The starting design is a 63-residue minibinder, a leading loop followed by two helices, set against a type II toxin-antitoxin system PemK/MazF family toxin from Lactobacillaceae.

Target sequence: MKIFIANVSFDEQPNTTKRRPALVVAYNNQYVTAFKITSKFGSKSRSIQSTYFPILEWKKAGLYKASYVDTHKLYQISANAVFKRPPIGELTSNDVARLKLFIQKPTNISDES

Starting binder: QSLSFYSFFSLSELKSLYKRMLVIFAEAKKDGDEVDVEELREVLRMLRRLMREVLEEERRRRQ

Predicted complex (target, then binder):
Amino acid sequence: MKIFIANVSFDEQPNTTKRRPALVVAYNNQYVTAFKITSKFGSKSRSIQSTYFPILEWKKAGLYKASYVDTHKLYQISANAVFKRPPIGELTSNDVARLKLFIQKPTNISDES
Amino acid sequence: QSLSFYSFFSLSELKSLYKRMLVIFAEAKKDGDEVDVEELREVLRMLRRLMREVLEEERRRRQ
């Protein structure tokens, strides 16, 4: 799963975009579907925060600080816009496996704790 | 001539994410958090589209 720099919206300012790391989850010749990668989520509700996947091996993935995959939003971006530049990295196989398990978990709001 | 759709997630994995987003959507509605409700409505719509594309691609590969 490759990581590219792409224009994605701010959650607090959805009409504003910034160039941020994005994790490609699906693509064709026209469009890329991606999650946003971010290092901050402290202003989010507990429920939304539960959708942020912590990247364990972020340095090996090509990121410069501890980062999360924000799984509560999907971005559809032009393939030409995304693939204009090379990827900045990719998730390790360990983090890909961890992410796949993460998205299959029910919400961690449980009576078990 | 390269025209294939690729997804790193299976239909089953995407269904699980969709179910999780449904729970969080219901919670956001109960809390009256209209910004979160709209964000979650949009991700649910995009997940439905993505799952449809994955299903179609899986059917093609089985033929």

The binder's loop runs alongside a target strand, where Tyr6 and Phe8 form backbone hydrogen bonds with the target's Tyr27 and Val25. Phe9 lies among hydrophobic side chains nearby. Helix 1 crosses the target's Ile103 and extends toward its Ser47, while helix 2 covers target residues His72 to Gln76.

Every structure and binding outcome here is computed, and none is measured. Residues belong to the binder unless assigned to the target.

## Trial 1

If Phe9Val, Glu27Met and Leu40Ala are tested together, they are predicted to come out behind the running best. Phe9 spans the target's Met1, Val25, Phe35, Leu99, Lys100 and Ile103, whereas valine only grazes Val25 and Lys100. Ala40 lets go of the target's Ile48, and Met27 trades a hydrogen bond to its Ser47 for contact with Ile109. Lost hydrophobic burial is a likely cause.

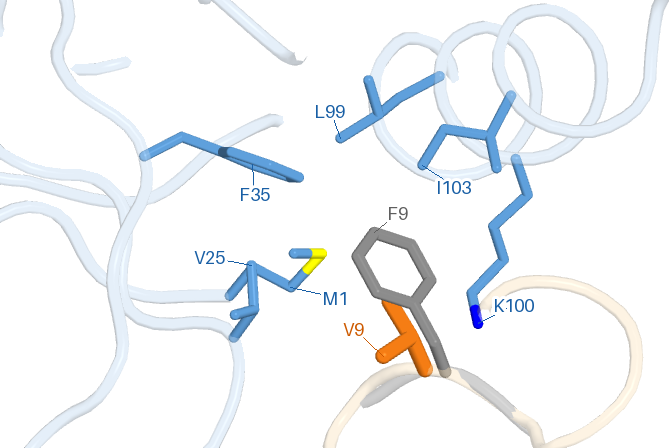
Phe9Val near the target's Val25, Phe35 and Ile103, with the old side chain gray, the new one orange and target residues blue. Here and below, any dashes link polar atoms that lie close in one sampled model; a bond that most other predictions lack is treated as absent in the text.

## Trial 2

With Phe8Gln, Arg20Ala and Met21Phe applied, predicted binding is sharply reduced. Gln8 keeps the backbone hydrogen bonds, but Ala20 cannot replace arginine's bonds to the target backbone at Ser50 and Phe102. Phe21 leaves the target's Thr51 to lie against His72 and Lys73. The two helix 1 mutations look the likelier culprits.

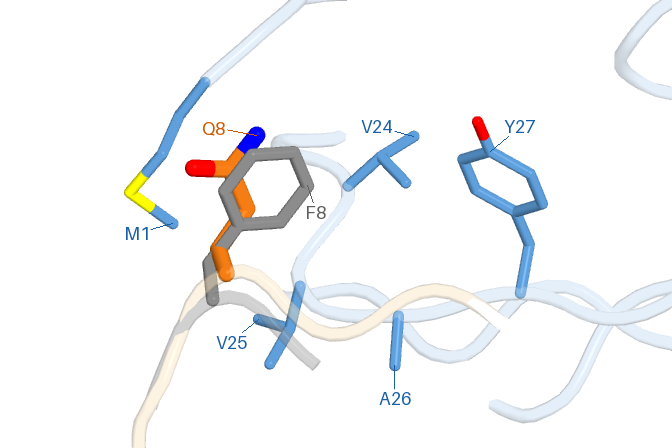
Phe8Gln beside the target's Met1, Val24 and Val25.

## Trial 3

The variant with Tyr6His, Asp36Gly and Val43Leu is predicted to enhance affinity. Leu43 meets the same target residues as valine, His72, Lys73 and Leu74, and its extra carbon may fill the space more snugly. His6 preserves the pairing with the target's Tyr27, while Gly36 nearly gives up its Ile48. Elsewhere, Asp31 gains a hydrogen bond to the target's Ser47. Credit cannot be divided, and all three mutations enter the running best.

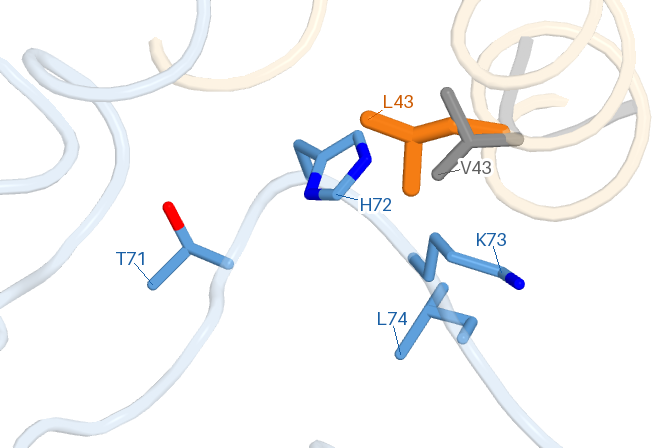
Val43Leu against the target's His72, Lys73 and Leu74.

## Trial 4

If Glu13Asp, Asp33Phe and Glu39Gln are tested, they should fall far behind the running best in predicted binding. Asp13 retains the salt bridge to the target's Lys100. Phe33, however, swaps a hydrogen bond to the target's Ser45 for contact with Ile48. Neutral Gln39 loses glutamate's salt bridge to the target's Lys44, hydrogen bond to His72 and contact with Lys73. These two acids plausibly suit this polar, basic surface.

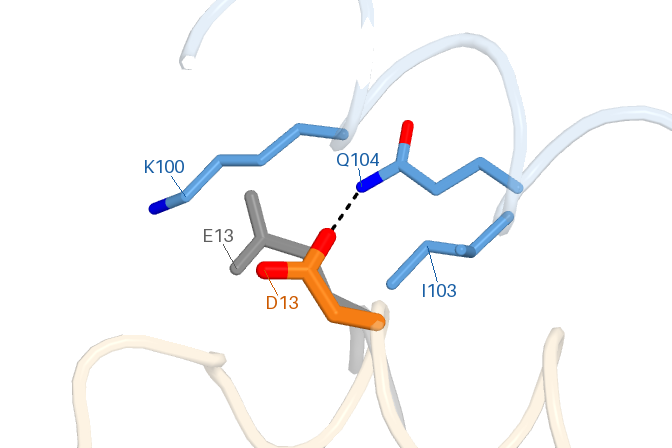
Glu13Asp near the target's Lys100 and Gln104.

## Trial 5

With Arg20His, Glu39Pro and Arg49Lys applied, binding is expected to weaken. His20 loses the bond to the target's Ser50 backbone and merely brushes Pro106. Pro39 forfeits glutamate's salt bridge and hydrogen bond, and Lys49 no longer bonds to the target's Gln76. Each mutation removes a polar link, so any could contribute.

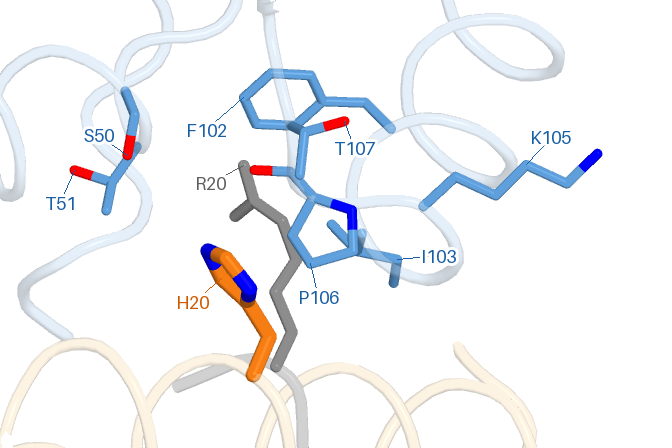
Arg20His among the target's Ser50, Phe102, Pro106 and Thr107.

## Trial 6

For the complex, the Val23Ala, Leu47Glu and Leu50Phe variant is predicted to be a strongly affinity-reducing change. Ala23 loses the target's Thr107 and Glu47 loses its Leu74, although Phe50 settles against its Ala26 and Thr33. A charge is a poor partner for leucine, and may also disturb packing between the binder's helices.

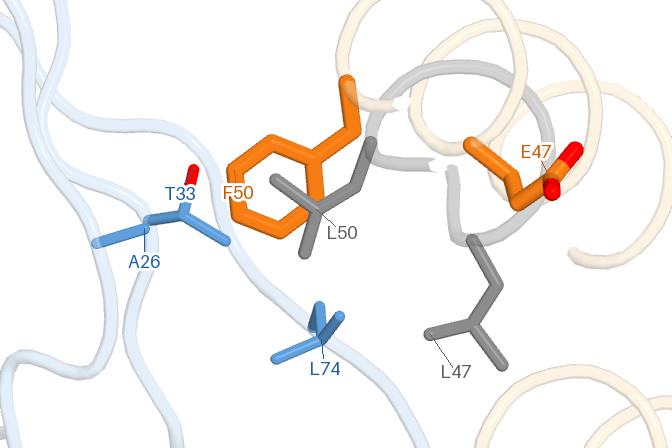
Leu50Phe and Leu47Glu near the target's Ala26, Thr33 and Leu74.

## Trial 7

Tested together, Gln1His, Arg20Leu and Glu53Asp are expected to come out level with the running best. Position 1 has no lasting contact either way, and Asp53 drops a hydrogen bond to the target's Tyr31. Leu20 loses the bond to the target's Ser50 but rests on Ile103 and Thr107. Hydrophobic contact may compensate here, as it could not with alanine or histidine. The running best is unchanged.

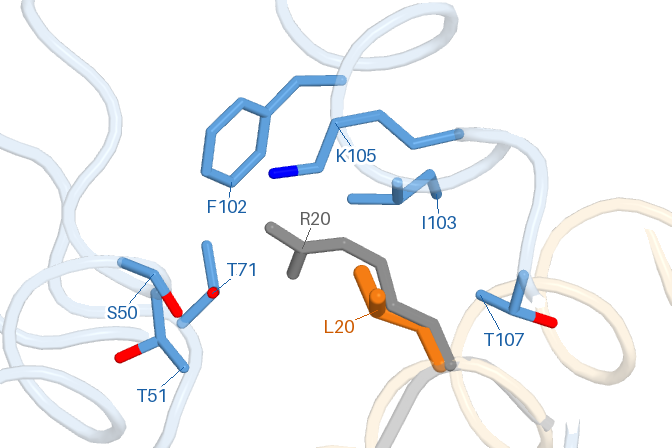
Arg20Leu beside the target's Ile103 and Thr107.

## Trial 8

With Ser2Pro, Leu17Phe and Asp31Glu applied, predicted binding is enhanced. In the running best, Leu17 touches only the target's Ile103, and the larger ring adds Phe35 and Thr71. Longer Glu31 keeps the hydrogen bond to the target's Ser47 and adds one to its backbone. Pro2 stays off the interface. Better filling and the added bond may both help, and all three mutations are carried forward.

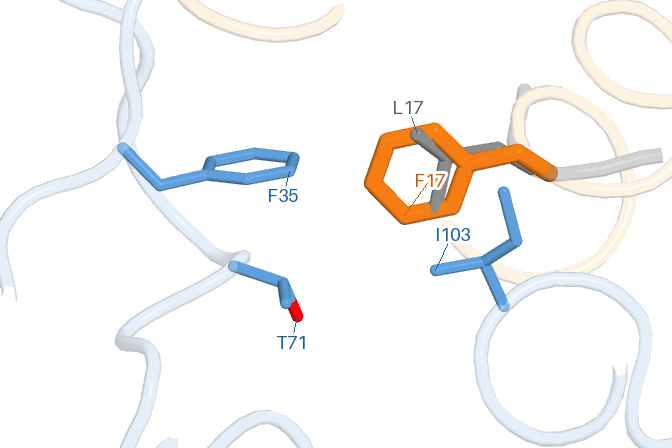
Leu17Phe among the target's Phe35, Thr71 and Ile103.

## Trial 9

The Ser16Ala, Glu39Asp and Arg49Glu variant is modelled as affinity-neutral and is not kept. Ala16 still touches the target's Gln104, and Glu49 gives up only a faint contact with its Gln76. Asp39 keeps the hydrogen bond to the target's His72 and the salt bridge to Lys73, despite lying near its acidic Asp11. Charge seems to matter more than length at position 39.

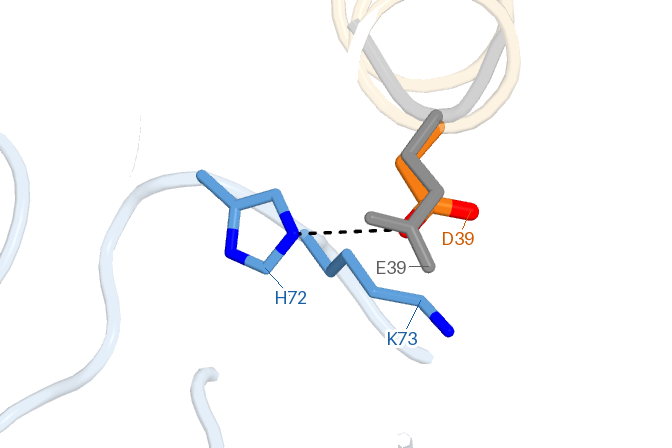
Glu39Asp beside the target's His72 and Lys73.

## Trial 10

If Ser4Tyr, Ala28Leu and Met46Tyr are tested, they are predicted to trail the running best. Tyr46 contacts the target's Leu74 as methionine does, and Leu28 gains its Ser47 and Ile48. Tyr4 only skims the target, but the loop shifts, with Leu3 replacing His6 opposite the target's Tyr27. That slipped pairing may outweigh the added contact.

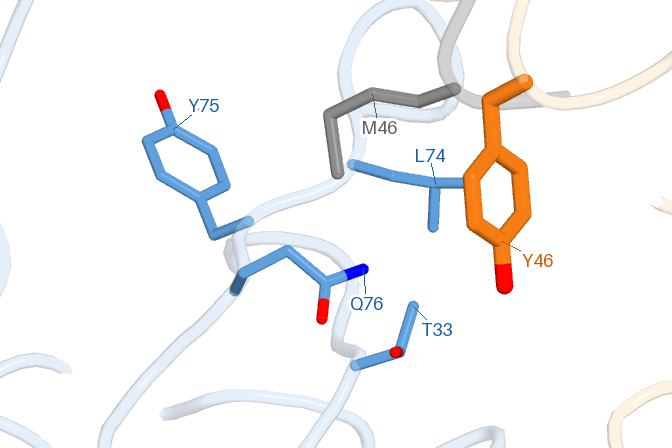
Met46Tyr near the target's Leu74, Tyr75 and Gln76.

## Trial 11

With Ser4Asn, Phe8Trp and Ile24Lys applied, binding is predicted to hold steady. Asn4 gains a hydrogen bond to the target's Asn29, and Trp8 spreads onto its Val24 and Tyr27 with the backbone bonds intact. Lys24 leaves the target's Ser47, keeps Thr51, bonds to Ser50 and reaches Thr107. The extra contacts bring no net benefit, and the running best stands.

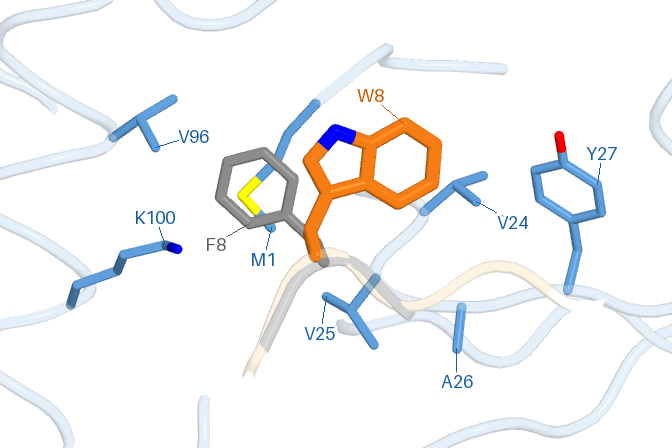
Phe8Trp over the target's Met1, Val24, Val25 and Tyr27.

## Trial 12

The Phe5Ile, Phe8Glu and Ser16Ala variant is computed to be affinity-neutral, so it is set aside. Ile5 has a looser hold on the target's Ala26, and Ala16 again keeps its Gln104. Even charged Glu8 preserves contact with the target's Met1 and Val25 and the bonds to Val25 and Lys100. Position 8 appears to work mainly through its backbone.

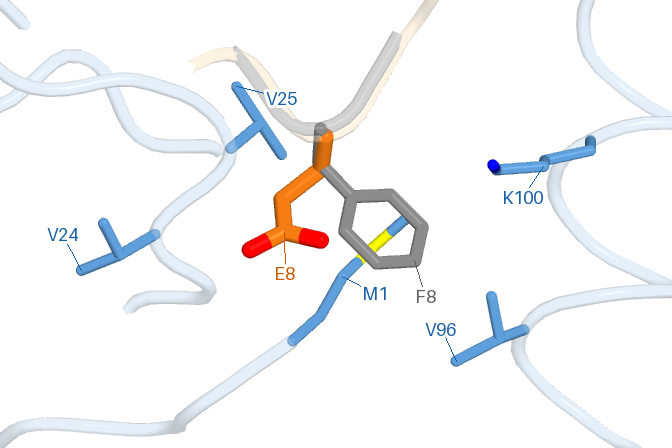
Phe8Glu beside the target's Met1, Val25 and Lys100.

## Trial 13

If Asp33Glu, Leu43Ala and Met46Phe are tested, the expected result is behind the running best. Ala43 hardly reaches the target's His72, Lys73 and Leu74, probably leaving a gap. Phe46 adds the target's Thr33, Tyr75 and Gln76, without rescuing the variant. Glu33 gains a bond to the target's Ser47, but Glu31 loses its own bonds there, perhaps because the acids compete.

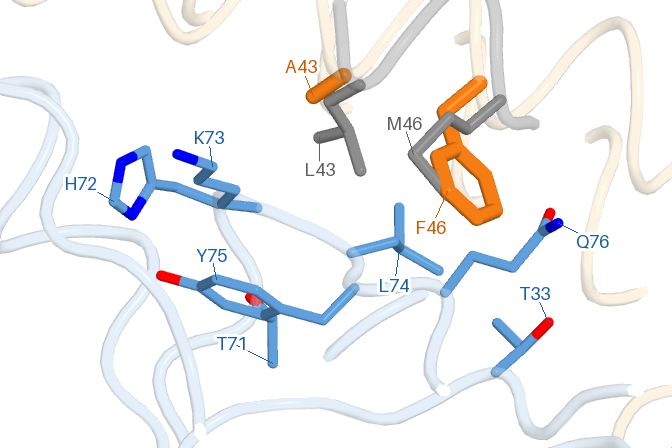
Met46Phe and Leu43Ala along the target's His72 to Gln76.

## Trial 14

With Phe8Leu, Leu43Phe and Arg49Ser applied, predicted binding drops steeply. Leu8 loses the backbone pairing with the target's Val25, Leu3 again displaces His6, and Phe9 leaves the target's Phe35. Phe43 keeps leucine's partners but may crowd them, while Ser49 loses only a marginal contact. The disturbed loop could explain the drop, though which mutation causes it is unclear.

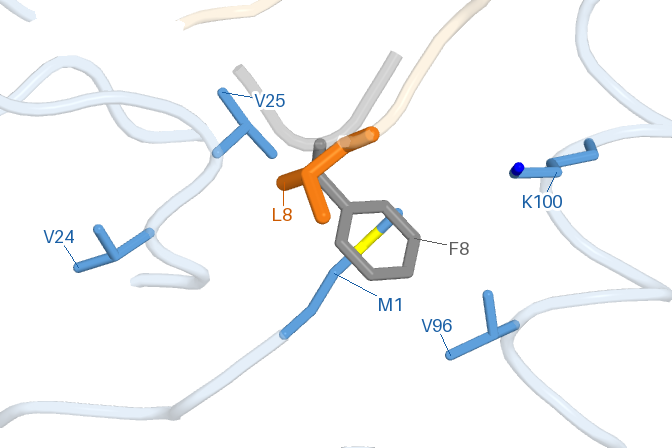
Phe8Leu near the target's Met1, Val25 and Lys100.

## Trial 15

For the complex, Ser4His, Phe8Gln and Glu53Tyr make a predicted affinity-neutral change, which is not carried forward. Positions 4 and 53 have at most glancing contacts before and after, and Gln8 retains phenylalanine's contacts and backbone bonds. Glutamine's tolerance here supports the inference that trial 2 suffers from its helix 1 mutations.

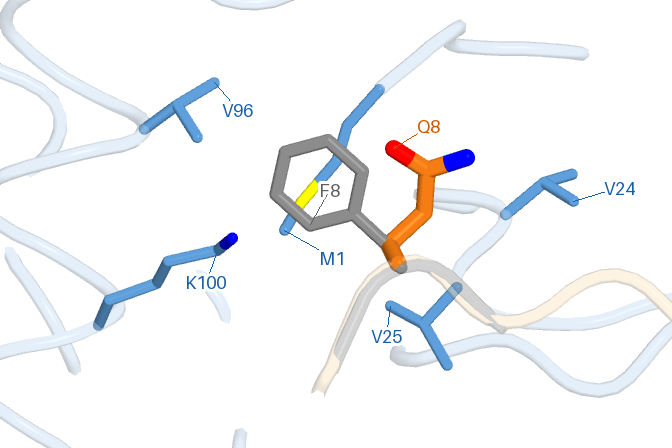
Phe8Gln next to the target's Met1, Val25 and Lys100.

## Trial 16

Tested together, Phe9Trp, Ala28Pro and Arg49Gly are predicted to land far behind the running best. Trp9 keeps most of phenylalanine's partners, exchanging the target's Lys100 for Leu99. Pro28 and Gly49 lose only light contacts, but both residues tend to destabilize helices. Ile24 and Glu31 detach from the target's Ser47, consistent with proline distorting helix 1. An oversized Trp9 may also contribute.

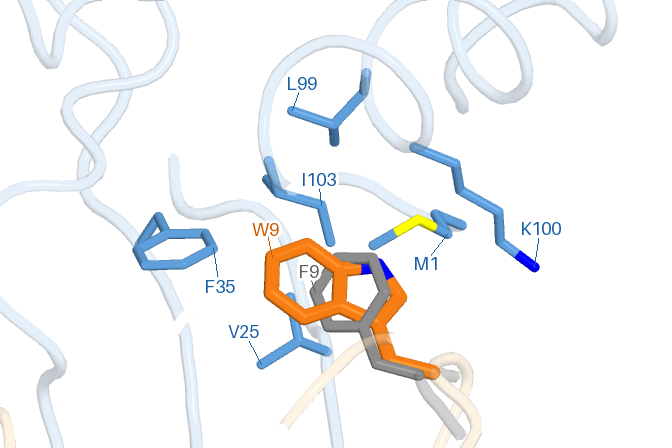
Phe9Trp among the target's Met1, Val25, Phe35, Leu99 and Ile103.

## Trial 17

With His6Glu, Met21His and Ile24Gln applied, binding is expected to be reduced. Glu6 keeps the pairing with the target's Tyr27. His21 leaves the target's His72 and bonds to Thr71, while Gln24 bonds to its Ser47 and Ser50. Glu31 loses a bond to the target's Ser47, and Val23 loses its Thr107. The new hydrogen bonds may not repay the cost of stripping water from polar groups, particularly at position 21.

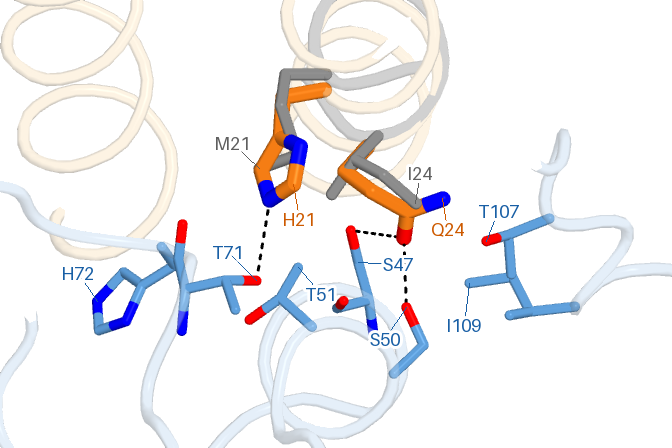
Ile24Gln and Met21His near the target's Ser47, Ser50, Thr51 and Thr71.

## Trial 18

The Ser4Arg, His6Lys and Glu53Ala variant is predicted to leave affinity about the same. Arg4, like serine, only skirts the target's Tyr27 to Asn29, and Ala53 sheds a faint contact with its Asn28. Lys6 keeps the backbone bond and contact with the target's Tyr27, suggesting that no ring is required. The running best stays.

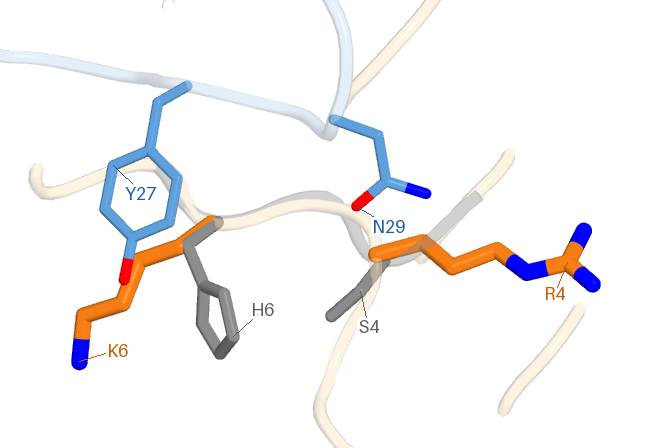
His6Lys and Ser4Arg near the target's Tyr27 and Asn29.

## The resulting design

The overall best comes from trial 8 and carries Ser2Pro, Tyr6His, Leu17Phe, Asp31Glu, Asp36Gly and Val43Leu. It is predicted to bind far better than the start, with a confidently modelled interface.

Final binder: QPLSFHSFFSLSELKSFYKRMLVIFAEAKKEGDEVGVEELRELLRMLRRLMREVLEEERRRRQ

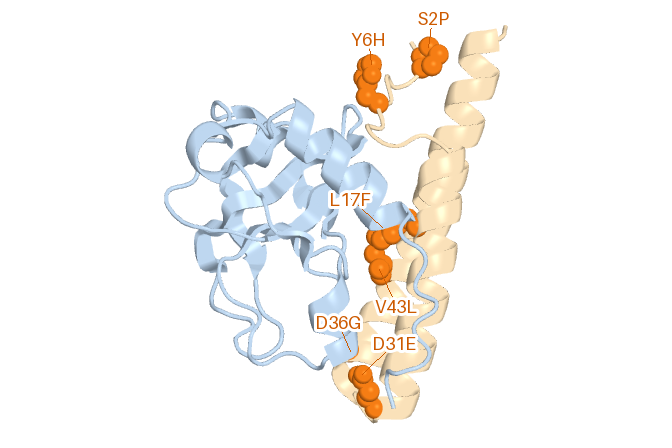
The final complex, with the target pale blue, the binder pale orange and side chains that differ from the start as orange spheres.

## What this target wants

Because mutations always come in groups, preferences at single positions remain inferences. The predictions favor a loop paired through the backbones of positions 6 and 8 with the target's Tyr27 and Val25. Side chains there can vary widely, provided the pairing holds.

They also favor well-fitted hydrophobic side chains: phenylalanine at 9 and 17 around the target's Phe35 and Ile103, methionine at 21 against its Thr51 and His72, and Leu43, Met46 and Leu47 over its Leu74. Position 20 needs to stay engaged, through arginine's hydrogen bonds or leucine's hydrophobic contact.

Around these, the favored designs place acids: Glu13 by the target's Lys100, Glu31 and Asp33 by its Ser47 and Ser45, and glutamate or aspartate at 39 by its His72 and Lys73.

The predictions argue against shrinking positions 9 or 43, or enlarging them further, and against a charge at 47, losing the acid at 39, placing proline at 28 or 39, or shifting the loop's pairing. Added contacts seem to pay only when the existing anchors stay in place.